User: A lone phenylalanine sits among the leucines, serines and arginines of a mostly helical site on my target, an HPt domain-containing protein. I have an 88-residue minibinder designed against it.

Target: MLDPEAIRRLRELDPSGGNKLLERVVAAFSNSLDRLLPDLAQARETDPPDFTVIRHVTHTLKSSSASLGATALSARCGDIETLAREGRDEGLSAQLDAMLQDIQQVRAALAALL

Starting binder: STAEELDMDLLLDEVIHQVDELIEKYGDSELLREERRLAERAAAALAAGDVSRAVRAYAQLAEAVDATKAGDDERARRILEKVRRILN

This is the structural model for those sequences.
Amino acid sequence: MLDPEAIRRLRELDPSGGNKLLERVVAAFSNSLDRLLPDLAQARETDPPDFTVIRHVTHTLKSSSASLGATALSARCGDIETLAREGRDEGLSAQLDAMLQDIQQVRAALAALL
Amino acid sequence: STAEELDMDLLLDEVIHQVDELIEKYGDSELLREERRLAERAAAALAAGDVSRAVRAYAQLAEAVDATKAGDDERARRILEKVRRILN
């Protein structure tokens, strides 16, 4: 799920581990999820869904998942962001469910690194 | 590299979020305004391509915010003096 080159690069920025950069990046990602996922859940409850919130959540996650080497998750966030920007809800819920599954797999992979 | 810049973007954005949360909860203060200002200067150094300086500033900024969360304002101020020197 995670590109090993992204993890290796991050460790090279902090070769002693003294700055705890890997741990801090993982924590920052987890904190971002804790902020964003409740907003996403609420945005999905309306009809039509709140495209502004979905666009914001997926835009943020596209960048943060790329930083960790979660390339597939990042690509999906970009696809969903495009749907939300265009106000298109066809297939959106299925894409969001797939994104949530990708997020669970990334969280598990990050926990295994620590 | 671009990958290193993305990691540092995530980390510096998190610092700014943490400071903004503290401001919302407790009101702004000279300490919190300075933490935010220096985090923005570190982000500017990163945007200018100075990844090494951004990494060094970030490490100290994260410690300063942790000290502020713990109520140790004197420690936070001492750490911010180090951040100013890094970013000068």

Expert: The binder's helix 1 lies across the site, while Tyr58 and Ala59 on its helix 3 reach the target's Asn19, Leu21 and Arg24. All structures and binding effects here are computational predictions, with no experimental measurements behind them. Each mutant is built on the baseline, the best design so far, and its mutation carries forward only if it ranks higher.

User: How does E14A, in helix 1, stack up against the starting baseline?

Expert: Far behind it in predicted binding. The binder's Glu14 touches target Ala28, hydrogen-bonds to Asn31 and forms a salt bridge with Arg35. Alanine can make neither polar interaction, which may be why the mutant has no reliable placement on the target.

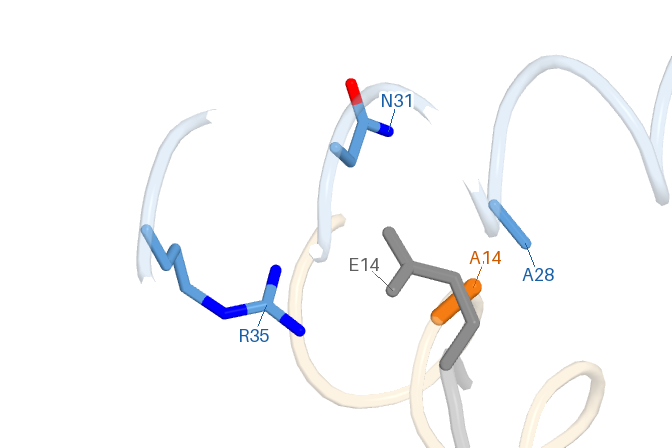
E14A near target Ala28, Asn31 and Arg35, with the old side chain gray, the new one orange and target residues blue. Here and below, any dashes link polar atoms that lie close in one sampled model; only those that persist from model to model count as bonds in the text.

User: Does R84E raise, lower or preserve binding?

Expert: It is predicted to preserve it. Neither side chain makes lasting contact with the target from this spot on helix 4, so the charge reversal probably goes unfelt. The binder keeps Arg84.

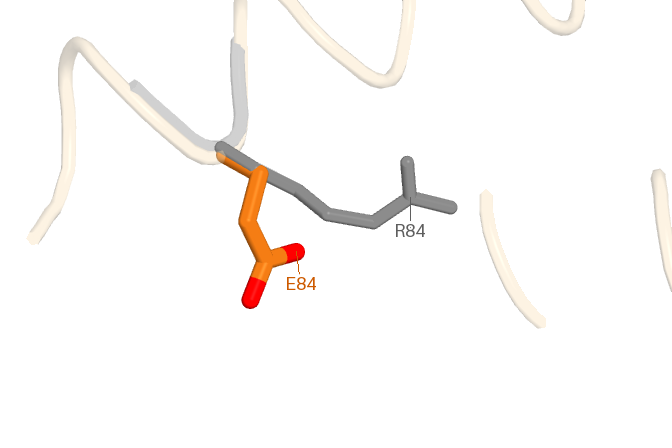
R84E, with no target residue close enough to draw.

User: Would you expect L11Y to improve, impair or maintain binding?

Expert: It likely impairs it. Leu11, on binder helix 1, rests against target Arg24 and Val25. With tyrosine there is no dependable bound arrangement, suggesting that the larger ring and its hydroxyl fit poorly.

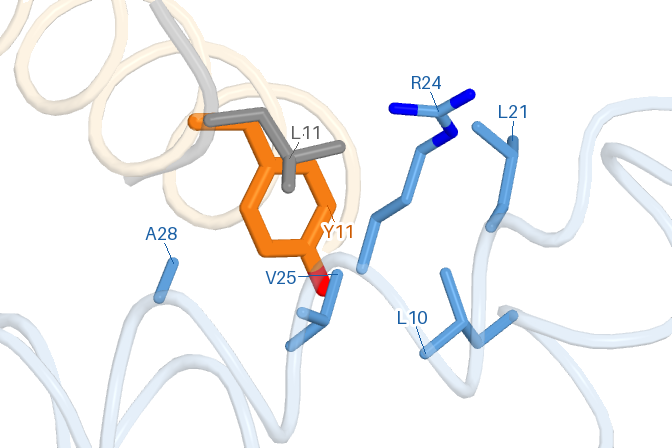
L11Y overlaid on the baseline pose, with target Leu10, Leu21, Arg24, Val25 and Ala28.

User: Gain, loss or no change from A59N?

Expert: A predicted gain, making this mutant the baseline. Like alanine, the binder's Asn59 meets Asn19 in a target loop, and binder Leu11 now also reaches target Leu21. An amide may suit the polar loop better than a methyl group, though no hydrogen bond appears.

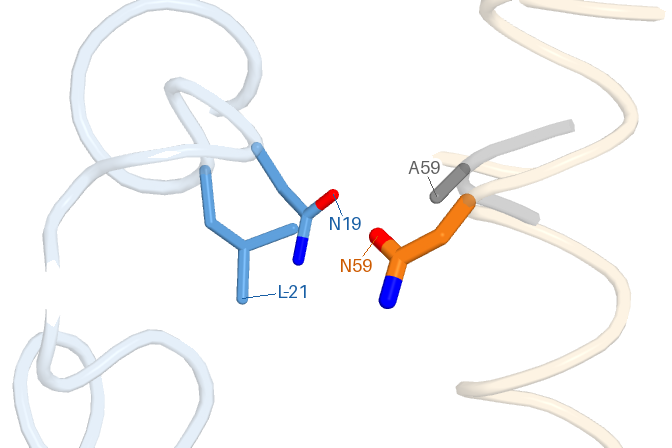
A59N beside target Asn19 and Leu21.

User: How does E4W compare with that baseline?

Expert: It falls behind in the predictions. Glu4, at the start of binder helix 1, touches target Leu13, and tryptophan keeps that contact while adding target Arg9. The contacts don't explain the drop.

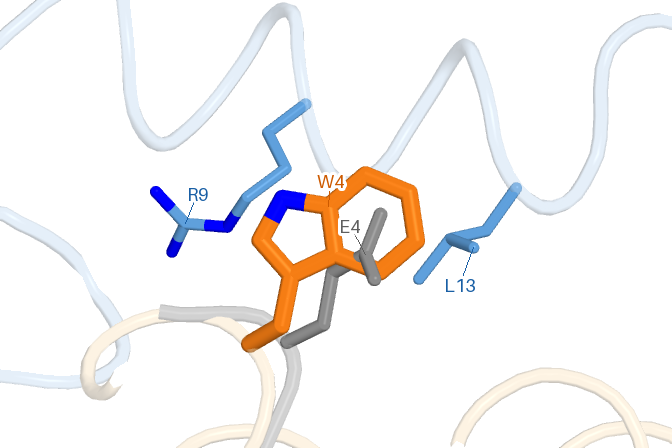
E4W beside target Arg9 and Leu13.

User: Is binding raised, lowered or preserved by E63D?

Expert: Preserved, as modelled. Glu63 on binder helix 3 has no consistent partner, whereas aspartate forms a salt bridge with target Arg24. An exposed ion pair may barely repay the cost of displacing water. Glu63 stays.

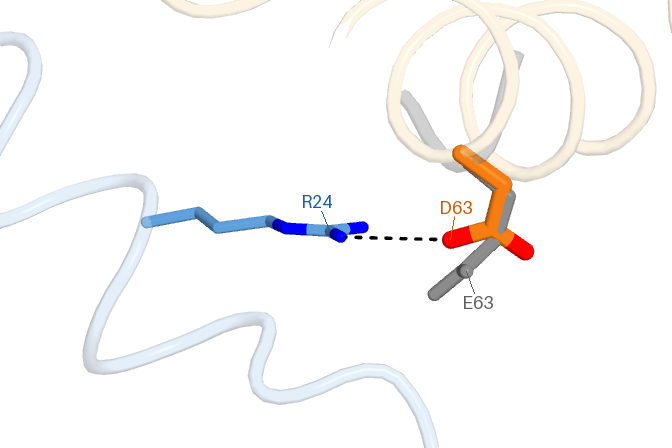
E63D beside target Arg24.

User: What is your estimate for D7E?

Expert: It likely impairs binding. Asp7 on binder helix 1 lies against target Leu10 and Ser67. Glutamate does too, but binder Leu11 loses target Leu21. A longer charged side chain may sit awkwardly on this partly nonpolar patch.

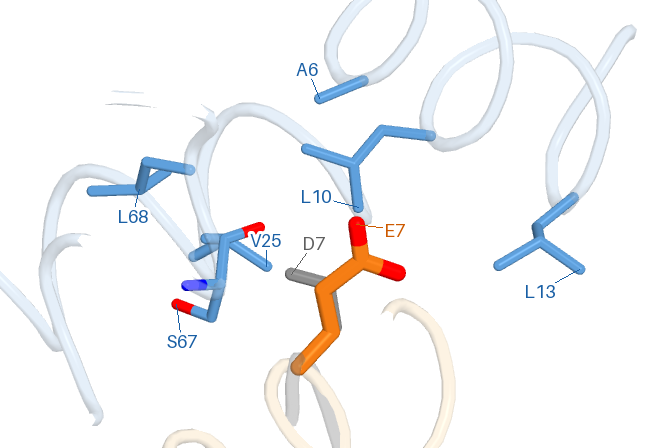
D7E among target Ala6, Leu10, Leu13, Val25, Ser67 and Leu68.

User: Does the binder mutation L10Y bring a gain, a loss or no change?

Expert: A computed loss. The binder's Leu10, on helix 1, nestles against target Ala28, Phe29 and Ser64. Tyrosine hydrogen-bonds to target Ser32 and the backbone of Ala28 and Phe29, but the binder shifts. Its Leu6 leaves target Ala66 and Ser67, and its Asp7 leaves target Leu10. The new bonds apparently don't make up for the disturbed packing.

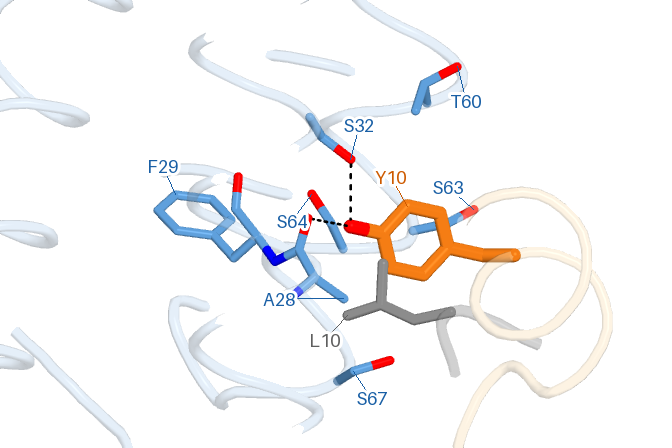
L10Y among target Ala28, Phe29, Ser32, Thr60 and Ser64.

User: Where does D7I stand against the baseline?

Expert: Far ahead in predicted binding, so it joins A59N in the baseline. The binder's Ile7 keeps aspartate's contacts with target Leu10 and Ser67 and adds Leu13. A branched hydrocarbon probably suits these leucines better than either acid, since it covers nonpolar surface without burying a charge.

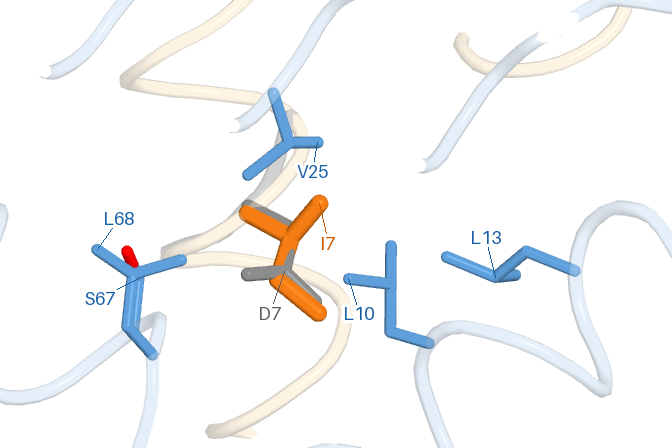
D7I among target Leu10, Leu13, Val25, Ser67 and Leu68.

User: Tell me whether E14Y raises, lowers or preserves binding.

Expert: It lowers predicted binding. Tyrosine lies against target Ala27, Ala28 and Asn31 but lacks glutamate's hydrogen bond to Asn31 and salt bridge to Arg35. The binder's His17 and Asp13 respectively take over those partners, while its Ile7 loses target Leu13. The bulky ring may unsettle the fit along the helix.

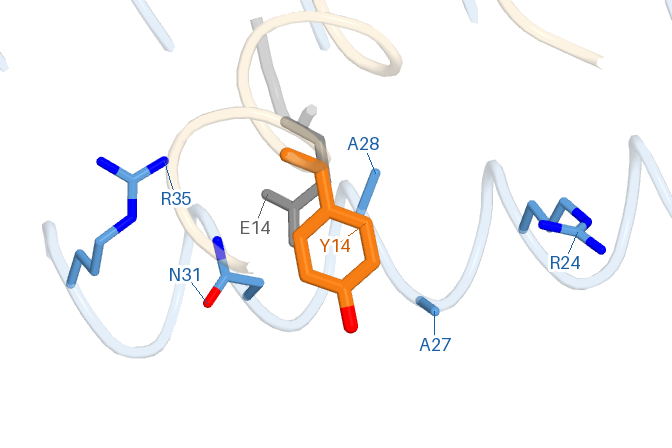
E14Y near target Arg24, Ala27, Ala28, Asn31 and Arg35.

User: Should A62E improve, impair or maintain binding?

Expert: It is expected to impair it. Ala62 on binder helix 3 touches target Arg24, as does glutamate, without forming a salt bridge. Meanwhile binder Ile7 loses target Leu13, and binder Leu11 and Tyr58 lose target Leu21. The larger side chain may hold the surfaces apart.

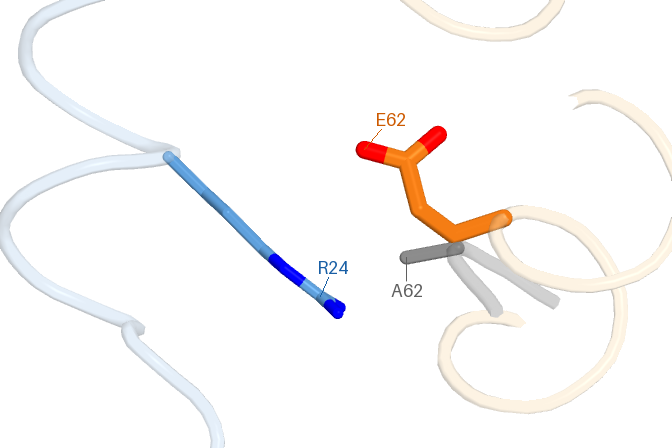
A62E beside target Arg24.

User: Gain, loss or no change with E14S?

Expert: A predicted loss. Serine retains target Ala28 but seems too short to engage Asn31 or Arg35 as glutamate does. A salt bridge that binder Glu63 makes with target Arg24 in this baseline also disappears.

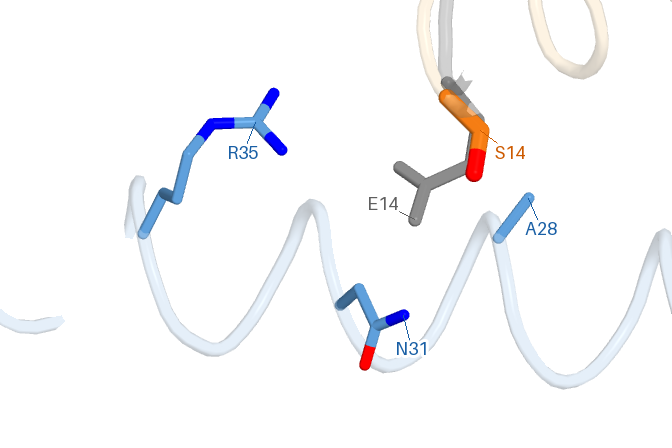
E14S near target Ala28, Asn31 and Arg35.

User: How does the E14D mutant measure up?

Expert: It is predicted to be ahead, and becomes the baseline. The binder's Asp14 still touches target Ala28 and hydrogen-bonds to Asn31, while the salt bridge to target Arg35 passes to binder Asp13. Sharing the work between neighbouring acids may give better geometry. The tyrosine mutant also has the Asp13 bridge, so that alone is unlikely to explain the gain.

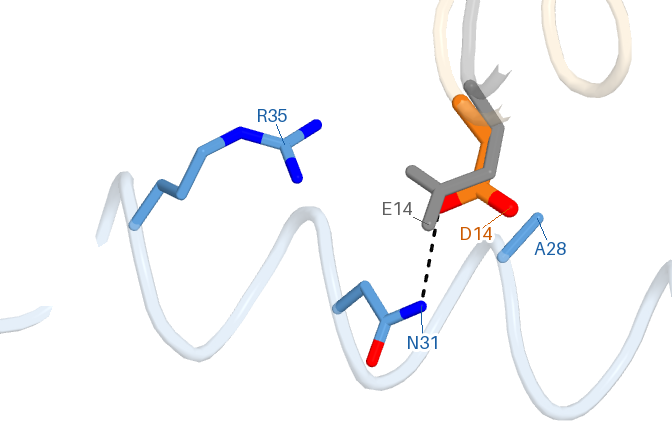
E14D near target Ala28, Asn31 and Arg35.

User: Does H17W raise binding, lower it or preserve it?

Expert: It preserves it, by prediction. Either ring leans on target Arg35 from binder helix 1. With tryptophan, binder Leu10 loses target Ser64 and binder Asp13 loses its salt bridge, losses the broader ring may offset. His17 stays.

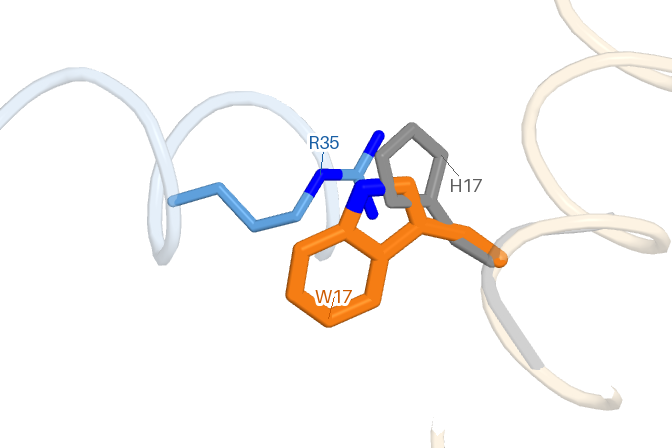
H17W beside target Arg35.

User: What do you estimate for A62D?

Expert: It likely impairs binding severely. Aspartate turns alanine's simple contact with target Arg24 into a salt bridge, yet the same contacts with target Leu13 and Leu21 vanish as in A62E. Both acids seem to cost nonpolar packing that is worth more than an ion pair.

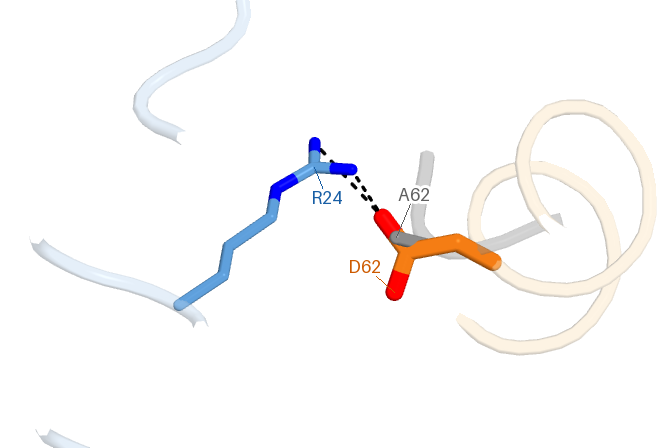
A62D beside target Arg24.

User: Is L11Q a gain, a loss or no change?

Expert: A large predicted loss. The binder's Leu11 fits against target Leu21, Arg24 and Val25, and the glutamine mutant cannot be placed with confidence. Glutamine is similar in size, so the likely problem is a polar amide on a mostly greasy surface.

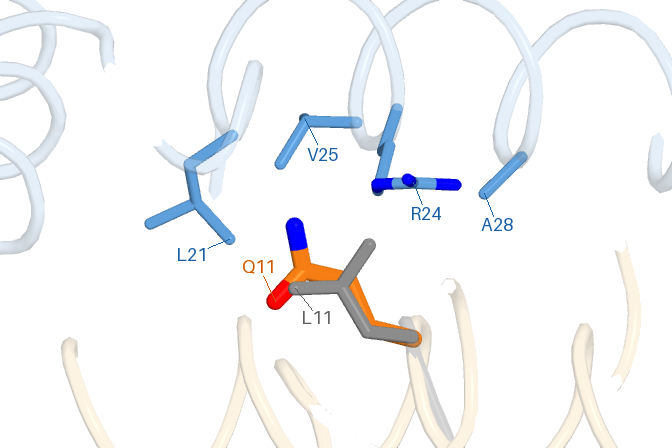
L11Q overlaid on the baseline pose, with target Leu21, Arg24, Val25 and Ala28.

User: Which design comes out best overall?

Expert: D7I/E14D/A59N, which ranks far above the start in predicted binding and has a confidently modelled interface.

Its sequence: STAEELIMDLLLDDVIHQVDELIEKYGDSELLREERRLAERAAAALAAGDVSRAVRAYNQLAEAVDATKAGDDERARRILEKVRRILN

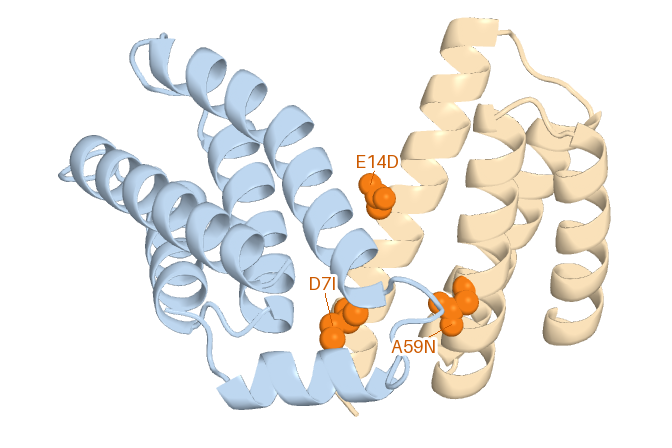
The whole complex, with the target pale blue, the binder pale orange and the D7I/E14D/A59N side chains as orange spheres.

User: What does this target want from a binder?

Expert: The predictions favor a nonpolar stripe on binder helix 1: isoleucine at 7 against target Leu10 and Leu13, leucine at 10 against target Ala28 and Ser64, and leucine at 11 against target Leu21 and Val25. Beside it, they favor an acid at 14, preferably aspartate, hydrogen-bonding to target Asn31 while binder Asp13 pairs with target Arg35. On helix 3, where Tyr58 lies against target Leu21 and Arg24, they prefer asparagine at 59 and a small alanine at 62.

They disfavor acids at binder positions 7 and 62, tyrosine at 10, 11 or 14, glutamine at 11, alanine or serine at 14, and tryptophan at 4. An added hydrogen bond or salt bridge is not expected to help when it comes at the expense of the nonpolar packing.